Minibinder design against a Paenibacillus protein

The target is a glyoxalase/fosfomycin resistance/dioxygenase domain-containing protein from Paenibacillus.

Target sequence: MVDAGTMGYDQEKQDELSMSQSQSTCSSRGGLILKISSQVYVKGSLDAVDRYCRAFGLEKVLEIKNEAGNEYMHCELVRNGQLFMAVSEAPKDCDTSPKTSWQTMAFNVYDMGSEEAVRQAFDILQEGGTVIDPPGPCDWNAYCSNVIDRFGVFWWIAI

Starting binder sequence: GPAPATEDDVRAALAENGFDPDNLLPNGVKIIQDGDRWKAAFVTELESGLYAVGRATFDEDREVLEFEIIAIIPQAENIVIELR

Here is the predicted structure of the unmutated complex.
Amino acid sequence: MVDAGTMGYDQEKQDELSMSQSQSTCSSRGGLILKISSQVYVKGSLDAVDRYCRAFGLEKVLEIKNEAGNEYMHCELVRNGQLFMAVSEAPKDCDTSPKTSWQTMAFNVYDMGSEEAVRQAFDILQEGGTVIDPPGPCDWNAYCSNVIDRFGVFWWIAI
Amino acid sequence: GPAPATEDDVRAALAENGFDPDNLLPNGVKIIQDGDRWKAAFVTELESGLYAVGRATFDEDREVLEFEIIAIIPQAENIVIELR
């Protein structure tokens, strides 16, 4: 589900209800609720999934690997039973090189609960990547960090 | 309890939703029990040559409760599925 945190407070409660209802089942495939999910394509998808699971406490709930078992065709990661992200191995011709500056897309992971949680995720994500802003106070959050990871994925992580 | 959902139930769900059930990949279904229900993940080939990853749930009478395509992926040869 998209950015409940960027909406006004009245919409926050409505957004929470909508997200809860969008996960409900209808026996006849009744009313459709708009959904969004994220999918990243990376080189080294097993390593990426391991790192994201350690960084954010995620669980793998669907793993579709190639025959050799060394690439994910698709992997779904959840946190507390909610879909967090999906990861797939990038086609060989994709440019997945690490980036050193802002890109067109980023993940914003907030409400991590403590400075320690932010630091632990940062330590994992920054390995082989580019630190934009190390963990610490910033203008719009008491404790946050911006990092581009070794797979080229941009992360803002925050308390 | 009731008989478990099967790959044929997934094929029927595919057909009901406009997919050719014969395009379901070999080893392209995993079904597990979820309380009173059965949940399935599946991978089916599309006419474009891409692959759809989907999920379905079935009630205790094996009637379809949910059917959803959750991703389109470019490669899915000789796959192994684990579902939790």

Every structure here is computed, and every binding outcome is a prediction drawn from those structures, not a measurement.

What do the binder substitutions I70T, P74F and E77D do to binding? They are predicted to strengthen it. On the binder's fourth strand, I70 only grazes the target, whereas T70 hydrogen-bonds to target E76. In the following loop, F74 keeps the proline's contacts with target Y41 and P91, and D77 stays as peripheral as E77. A hydroxyl suits a carboxylate neighbour and an aromatic ring suits tyrosine and proline, but the pose also shifts, so no single substitution can be credited. This design becomes the current lead.

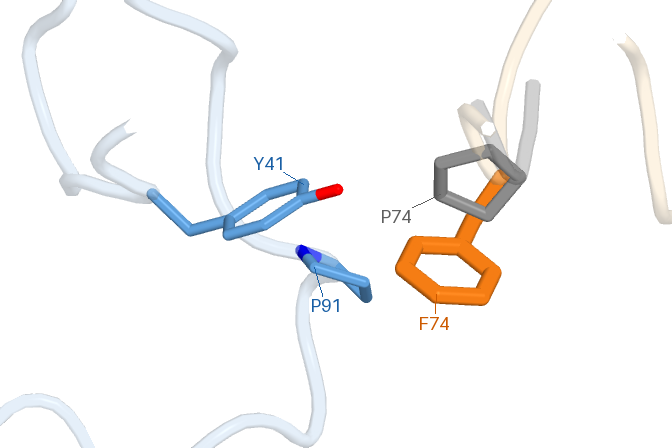
P74F beside target Y41 and P91, with the old side chain gray, the new one orange and target residues blue. Throughout, dashed lines are the polar contacts of just the one model drawn; the discussion ignores those that don't recur across predictions.

Would A41Q, E68I, N78I and L83N leave the binder holding the target any differently from the current lead? Yes, much more weakly by prediction, with no reliable pose. In the lead, strand residues A41 and L83 rest against target L62, E68 brushes target K35, and loop residue N78 pairs backbones with target E67. Placing polar amides around a leucine may be costly, though the other substitutions could contribute. The lead stays.

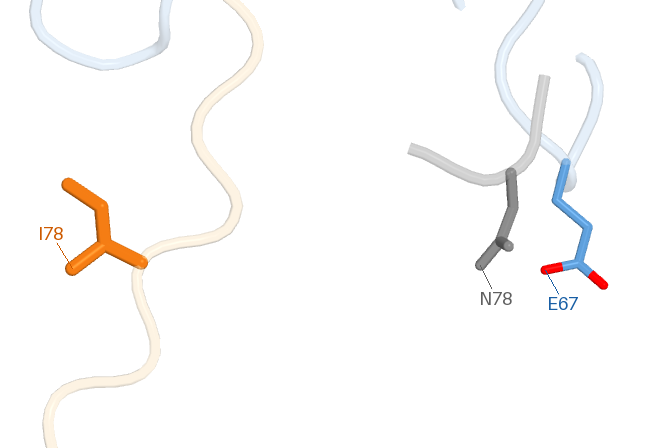
N78I near target E67, with the variant laid onto the earlier design's pose.

What do P2R, A41P and F74P do to the strength of the complex? They weaken it greatly in the model. Binder position 2 has no lasting target contact either way. P41 still meets target L62 and P74 still meets target Y41 and P91, but binder T70 loses its hydrogen bond to target E76. Proline lacks a backbone NH and may distort the second strand at position 41, while giving up the ring at 74 may also matter. None is kept.

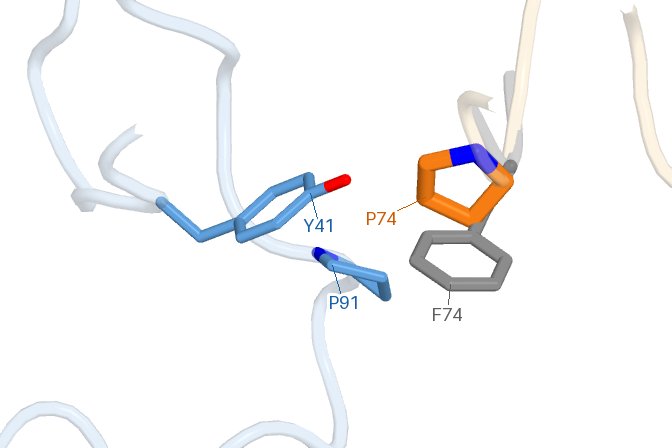
F74P beside target Y41 and P91.

Is there any binding benefit from I81N and E82V? None: they are a severe predicted liability, and the binder's placement becomes uncertain. Both lie in its fifth strand, where the lead's I81 lies against target I64 and E82 pairs backbones with target E63. Valine can make the same backbone bonds, so replacing a hydrophobic contact with asparagine is the likelier problem. The lead is unchanged.

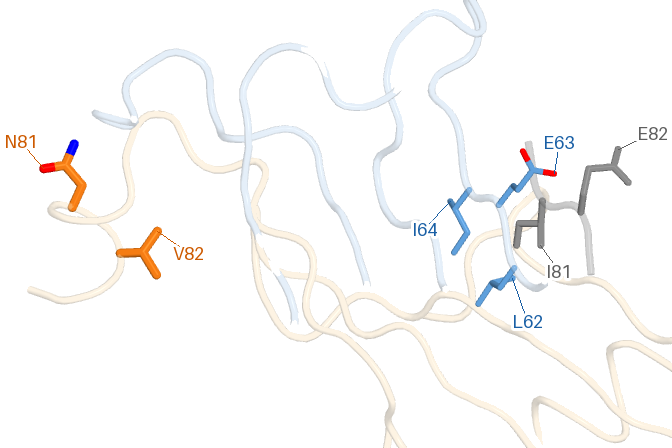
E82V and I81N near target L62, E63 and I64, with the variant laid onto the earlier design's pose.

How do E68D, F74D, I79T and E82L look for binding? Very poor; predicted binding deteriorates sharply and no dependable pose emerges. The design shortens the acid near target K35 and changes the residue paired with target E63. It also puts a charge where F74 meets target Y41 and P91, and a hydroxyl where I79 meets target I64. Losing those nonpolar surfaces is a plausible cause, and the design is dropped.

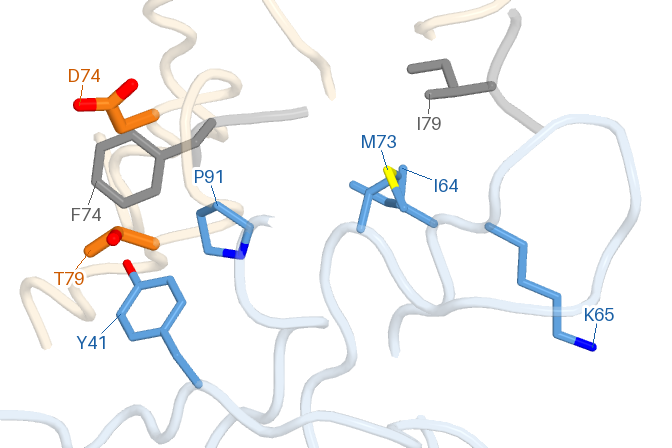
F74D and I79T near target Y41, I64, K65, M73 and P91, with the variant laid onto the earlier design's pose.

What is the binding consequence of I72S, V80L and L83Y? Predicted binding is essentially unaltered. Binder positions 72 and 80 keep their backbone hydrogen bonds to target Y41 and K65, and S72 adds one to target Q39. Y83 extends the leucine's contact with target L62 to V61, and binder I81 now reaches L62 too. Bonds made through the backbone probably allow some freedom of side chain. The extra contacts bring no net gain, so the lead stays.

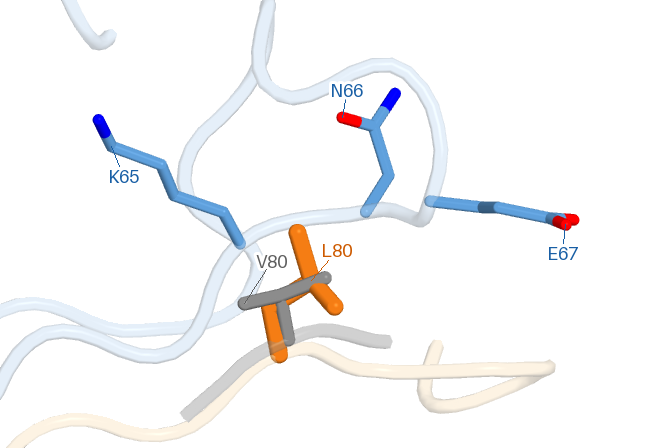
V80L beside target K65, N66 and E67.

What do R55S, A71I, I72L and V80E do to binding? They are expected to weaken it. On the binder's third strand, R55 lies against target L62 and forms a salt bridge with target E76; serine does neither. I71 makes fuller contact with target Q39 and H74, and E80 keeps its backbone pairing with target K65. However, the pose shifts, position 72 loses its bond to target Y41, and binder I73 leaves target H74. These losses seem to outweigh the gains, and nothing is carried forward.

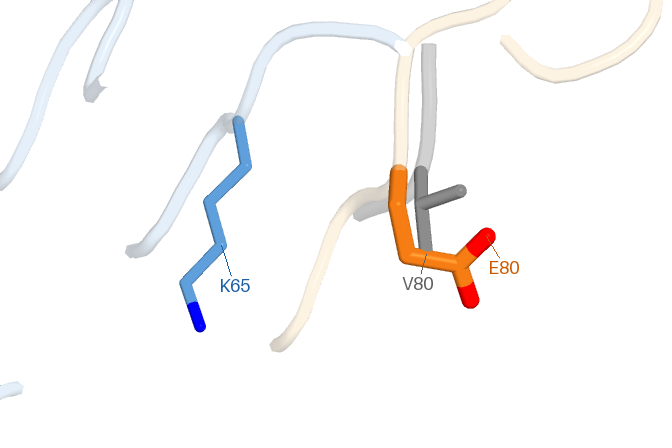
V80E beside target K65, with the old binder laid onto the new pose.

Would Q75R, A76W and I79L change how the binder holds the target? Yes, it is predicted to hold more weakly. All sit in the loop between its fourth and fifth strands. R75 stays against target M73 and gains a salt bridge with target E71, but gives up the glutamine's hydrogen bond to the backbone of target E89. W76, like alanine, only skims M73, while L79 touches both target I64 and M73. The lost bond or the accompanying shift in pose may be responsible. The lead stands.

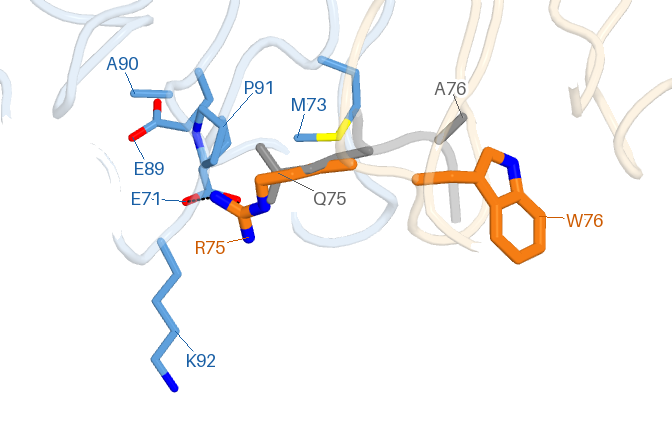
Q75R and A76W near target E71, M73, E89, A90, P91 and K92.

What do F19Y and L65V do to the strength of the complex? They strengthen it, according to the prediction. Neither binder position, 19 in a loop or 65 in the fourth strand, touches the target consistently before or after, so the contacts do not explain the gain. An effect on the binder's own fold is possible, since valine favors strands. This design becomes the current lead.

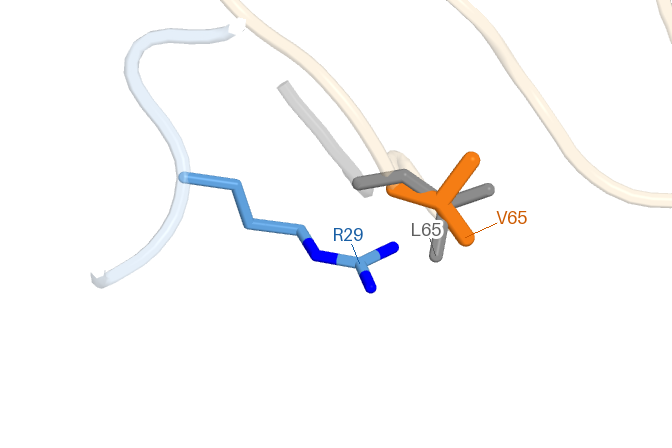
L65V with target R29.

Does binding benefit from F67K and E68K? No, they are a major liability in the model. Position 67, on the fourth strand, makes no lasting target contact as either residue. In the current lead, E68 forms a salt bridge with target K35, which K68 cannot keep. Bringing positive charge toward a lysine is probably unfavorable, and losing F67 could also disturb the fold. A new backbone bond from binder I72 to target Q39 does not compensate, and the design is set aside.

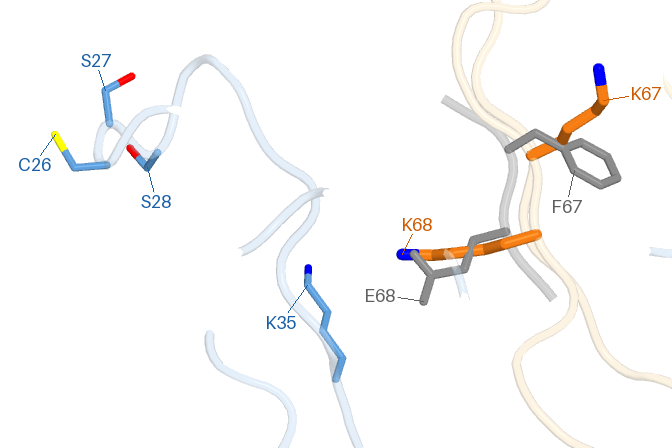
E68K and F67K near target C26, S27, S28 and K35.

How do T70V, I79F and R84H look for binding? Very poor, with a steep predicted decline. Valine resembles threonine in shape but has no hydroxyl, so the bond to target E76 disappears. F79 still meets target I64, though binder I73 loses target H74. At the binder's C-terminus, H84 keeps the backbone pairing with target V61 and trades a hydrogen bond to target K60 for one to E63. The missing hydroxyl is a reasonable suspect, but it is not tested alone. The lead remains.

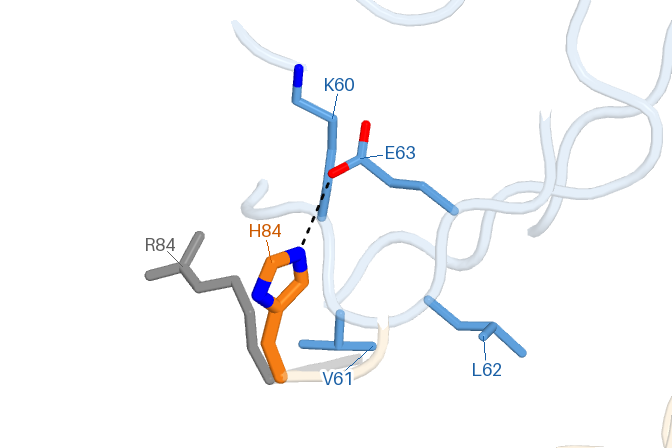
R84H beside target K60, V61, L62 and E63.

What follows for binding from F74Y, A76S, N78Q and E82S? Predicted binding is greatly reduced, and the model finds no convincing pose. In the lead, F74 sits against target Y41 and P91, A76 grazes target M73, and N78 and E82 pair backbones with target E67 and E63. The substitutions look mild, and these contacts do not reveal which one matters. None is kept.

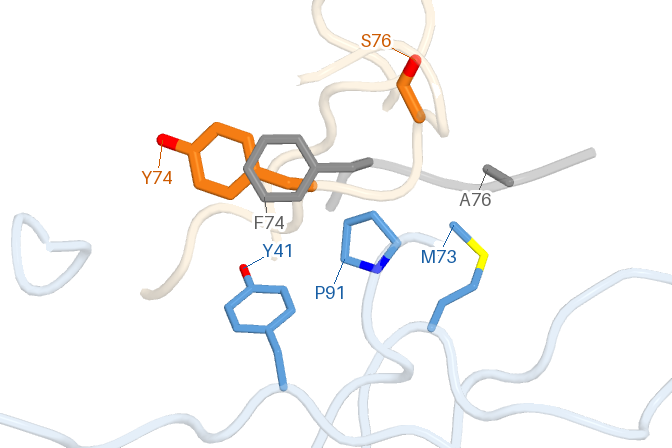
F74Y and A76S near target Y41, M73 and P91.

What do A41S, V65L and V80A do to binding? They are predicted to weaken it severely, leaving the pose unresolved. The design adds a hydroxyl where A41 meets target L62, undoes the earlier substitution at 65, and trims the residue paired with target K65. Alanine can still make backbone bonds but favors strands less than valine, so a less stable fifth strand may contribute. The lead stays.

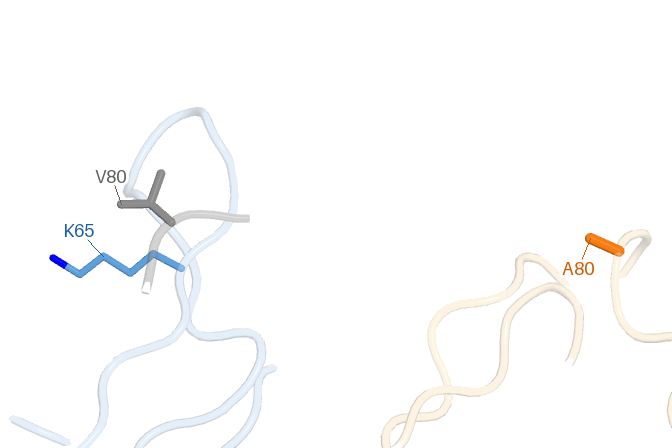
V80A near target K65, with the variant laid onto the earlier design's pose.

Would I73M and E82T make the binder hold the target any differently? No, essentially no differently in the prediction. Binder M73 keeps the isoleucine's contacts with target M73 and H74 and also reaches target I64, while T82 preserves the backbone pairing with target E63. Elsewhere, binder N78 gains a hydrogen bond to target E67, I72 loses its bond to target Y41, and F74 leaves target P91. Gains and losses may cancel, and the lead is retained.

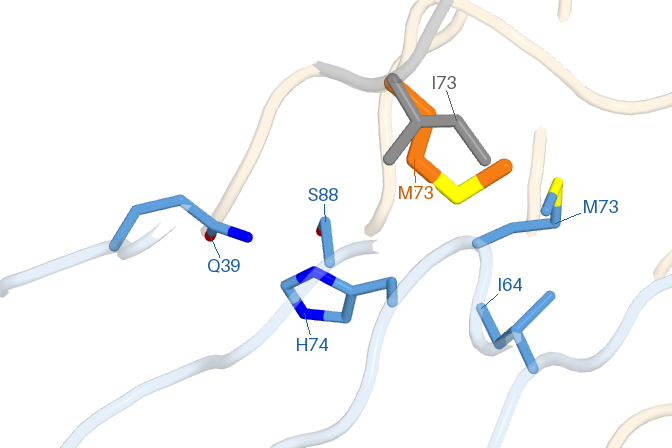
I73M among target Q39, I64, M73, H74 and S88.

What do A41Y and I73T do to the strength of the complex? They weaken the modelled complex. The binder's new tyrosine still meets target L62. T73 hydrogen-bonds to target S88 and the backbone of target M73, but no longer rests on target H74. The pose shifts, bringing binder V43 and Y51 against target M73 and breaking the bond from binder T70 to target E76. The added bulk at 41 or the smaller side chain at 73 may unseat the binder. Neither is kept.

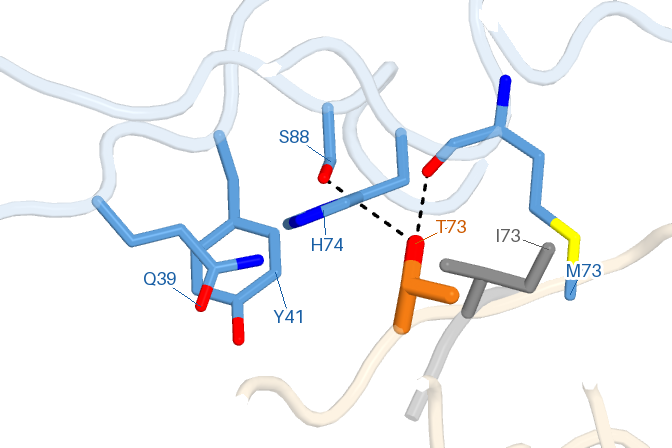
I73T among target Q39, Y41, M73, H74 and S88.

Is there any binding benefit from A71G, D77E, E82T and R84Y? Yes, a predicted benefit. Terminal Y84 gives up the arginine's bond to target K60 but keeps the backbone pairing with V61, lays its ring against V61 and E63, and hydrogen-bonds to E63. T82 stays paired with target E63, G71 only grazes the target, as alanine does, and E77 makes no lasting contact. Binder I72 gains a backbone bond to target Q39. The tyrosine's broader contact is a plausible contributor, though it is not isolated. This design becomes the current lead.

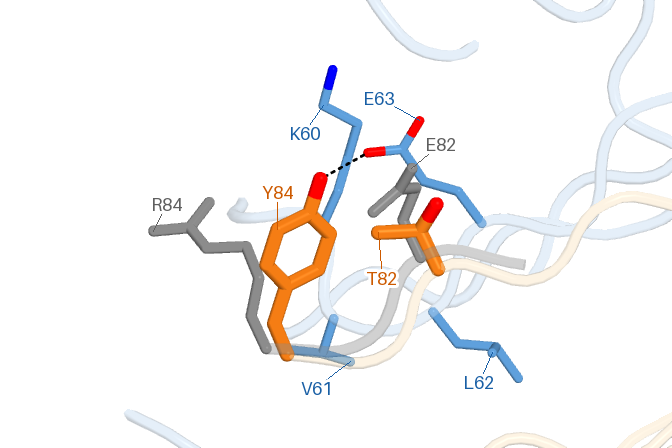
R84Y and E82T beside target K60, V61, L62 and E63.

How do T70I and Q75E look for binding? Poor; predicted binding deteriorates. I70 touches target E76 but cannot hydrogen-bond to it, and binder R55 slips off target L62. E75 loses the glutamine's bond to the backbone of target E89 and places a negative charge near target E71. Both substitutions remove a hydrogen-bond donor, so either could account for the decline. The lead stays.

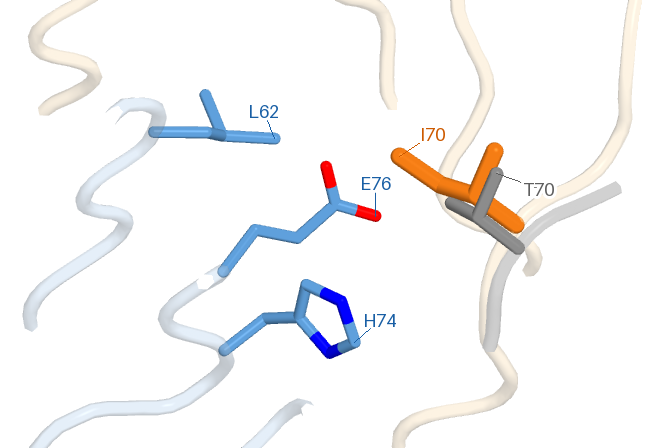
T70I beside target L62, H74 and E76.

The best design overall carries F19Y, L65V, I70T, A71G, P74F, E82T and R84Y, with position 77 back at its original glutamate. It is predicted to bind far better than the starting binder, with a confidently modelled interface.

Final binder sequence: GPAPATEDDVRAALAENGYDPDNLLPNGVKIIQDGDRWKAAFVTELESGLYAVGRATFDEDREVVEFEITGIIFQAENIVITLY

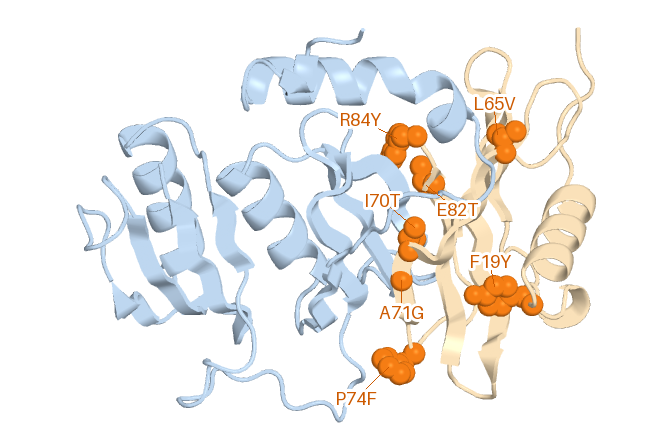
The whole final complex, with the target pale blue, the binder pale orange and side chains that differ from the start shown as orange spheres.

For this target, the predictions favor a binder that pairs its backbone along the strand holding target V61, E63 and K65 and on to E67, here through binder positions 84, 82, 80 and 78. Threonine suits 82, valine or leucine suits 80, and tyrosine at 84 adds side-chain contact. The backbone of binder 72 supplies further bonds to target Q39 and Y41.

They also favor nonpolar cover for the target's exposed hydrophobic residues: binder A41 and L83 on target L62; V53, I79 and I81 on target I64; isoleucine or methionine at 73 on target M73 and H74; and F74 on target Y41 and P91. Around these belong matched polar partners: binder R55 and T70 for target E76, Q75 for the backbone of target E89, and E68 for target K35. In the final model, binder E16 and V64 also engage target R29.

The predictions disfavor designs with polar replacements at 41, 73, 74, 79 or 81, proline or tyrosine at 41, lysine at 68, a charge at 75, or loss of the arginine at 55 or the hydroxyl at 70. Because every design combines substitutions, these preferences are inferences, and additional contacts alone do not ensure better predicted binding.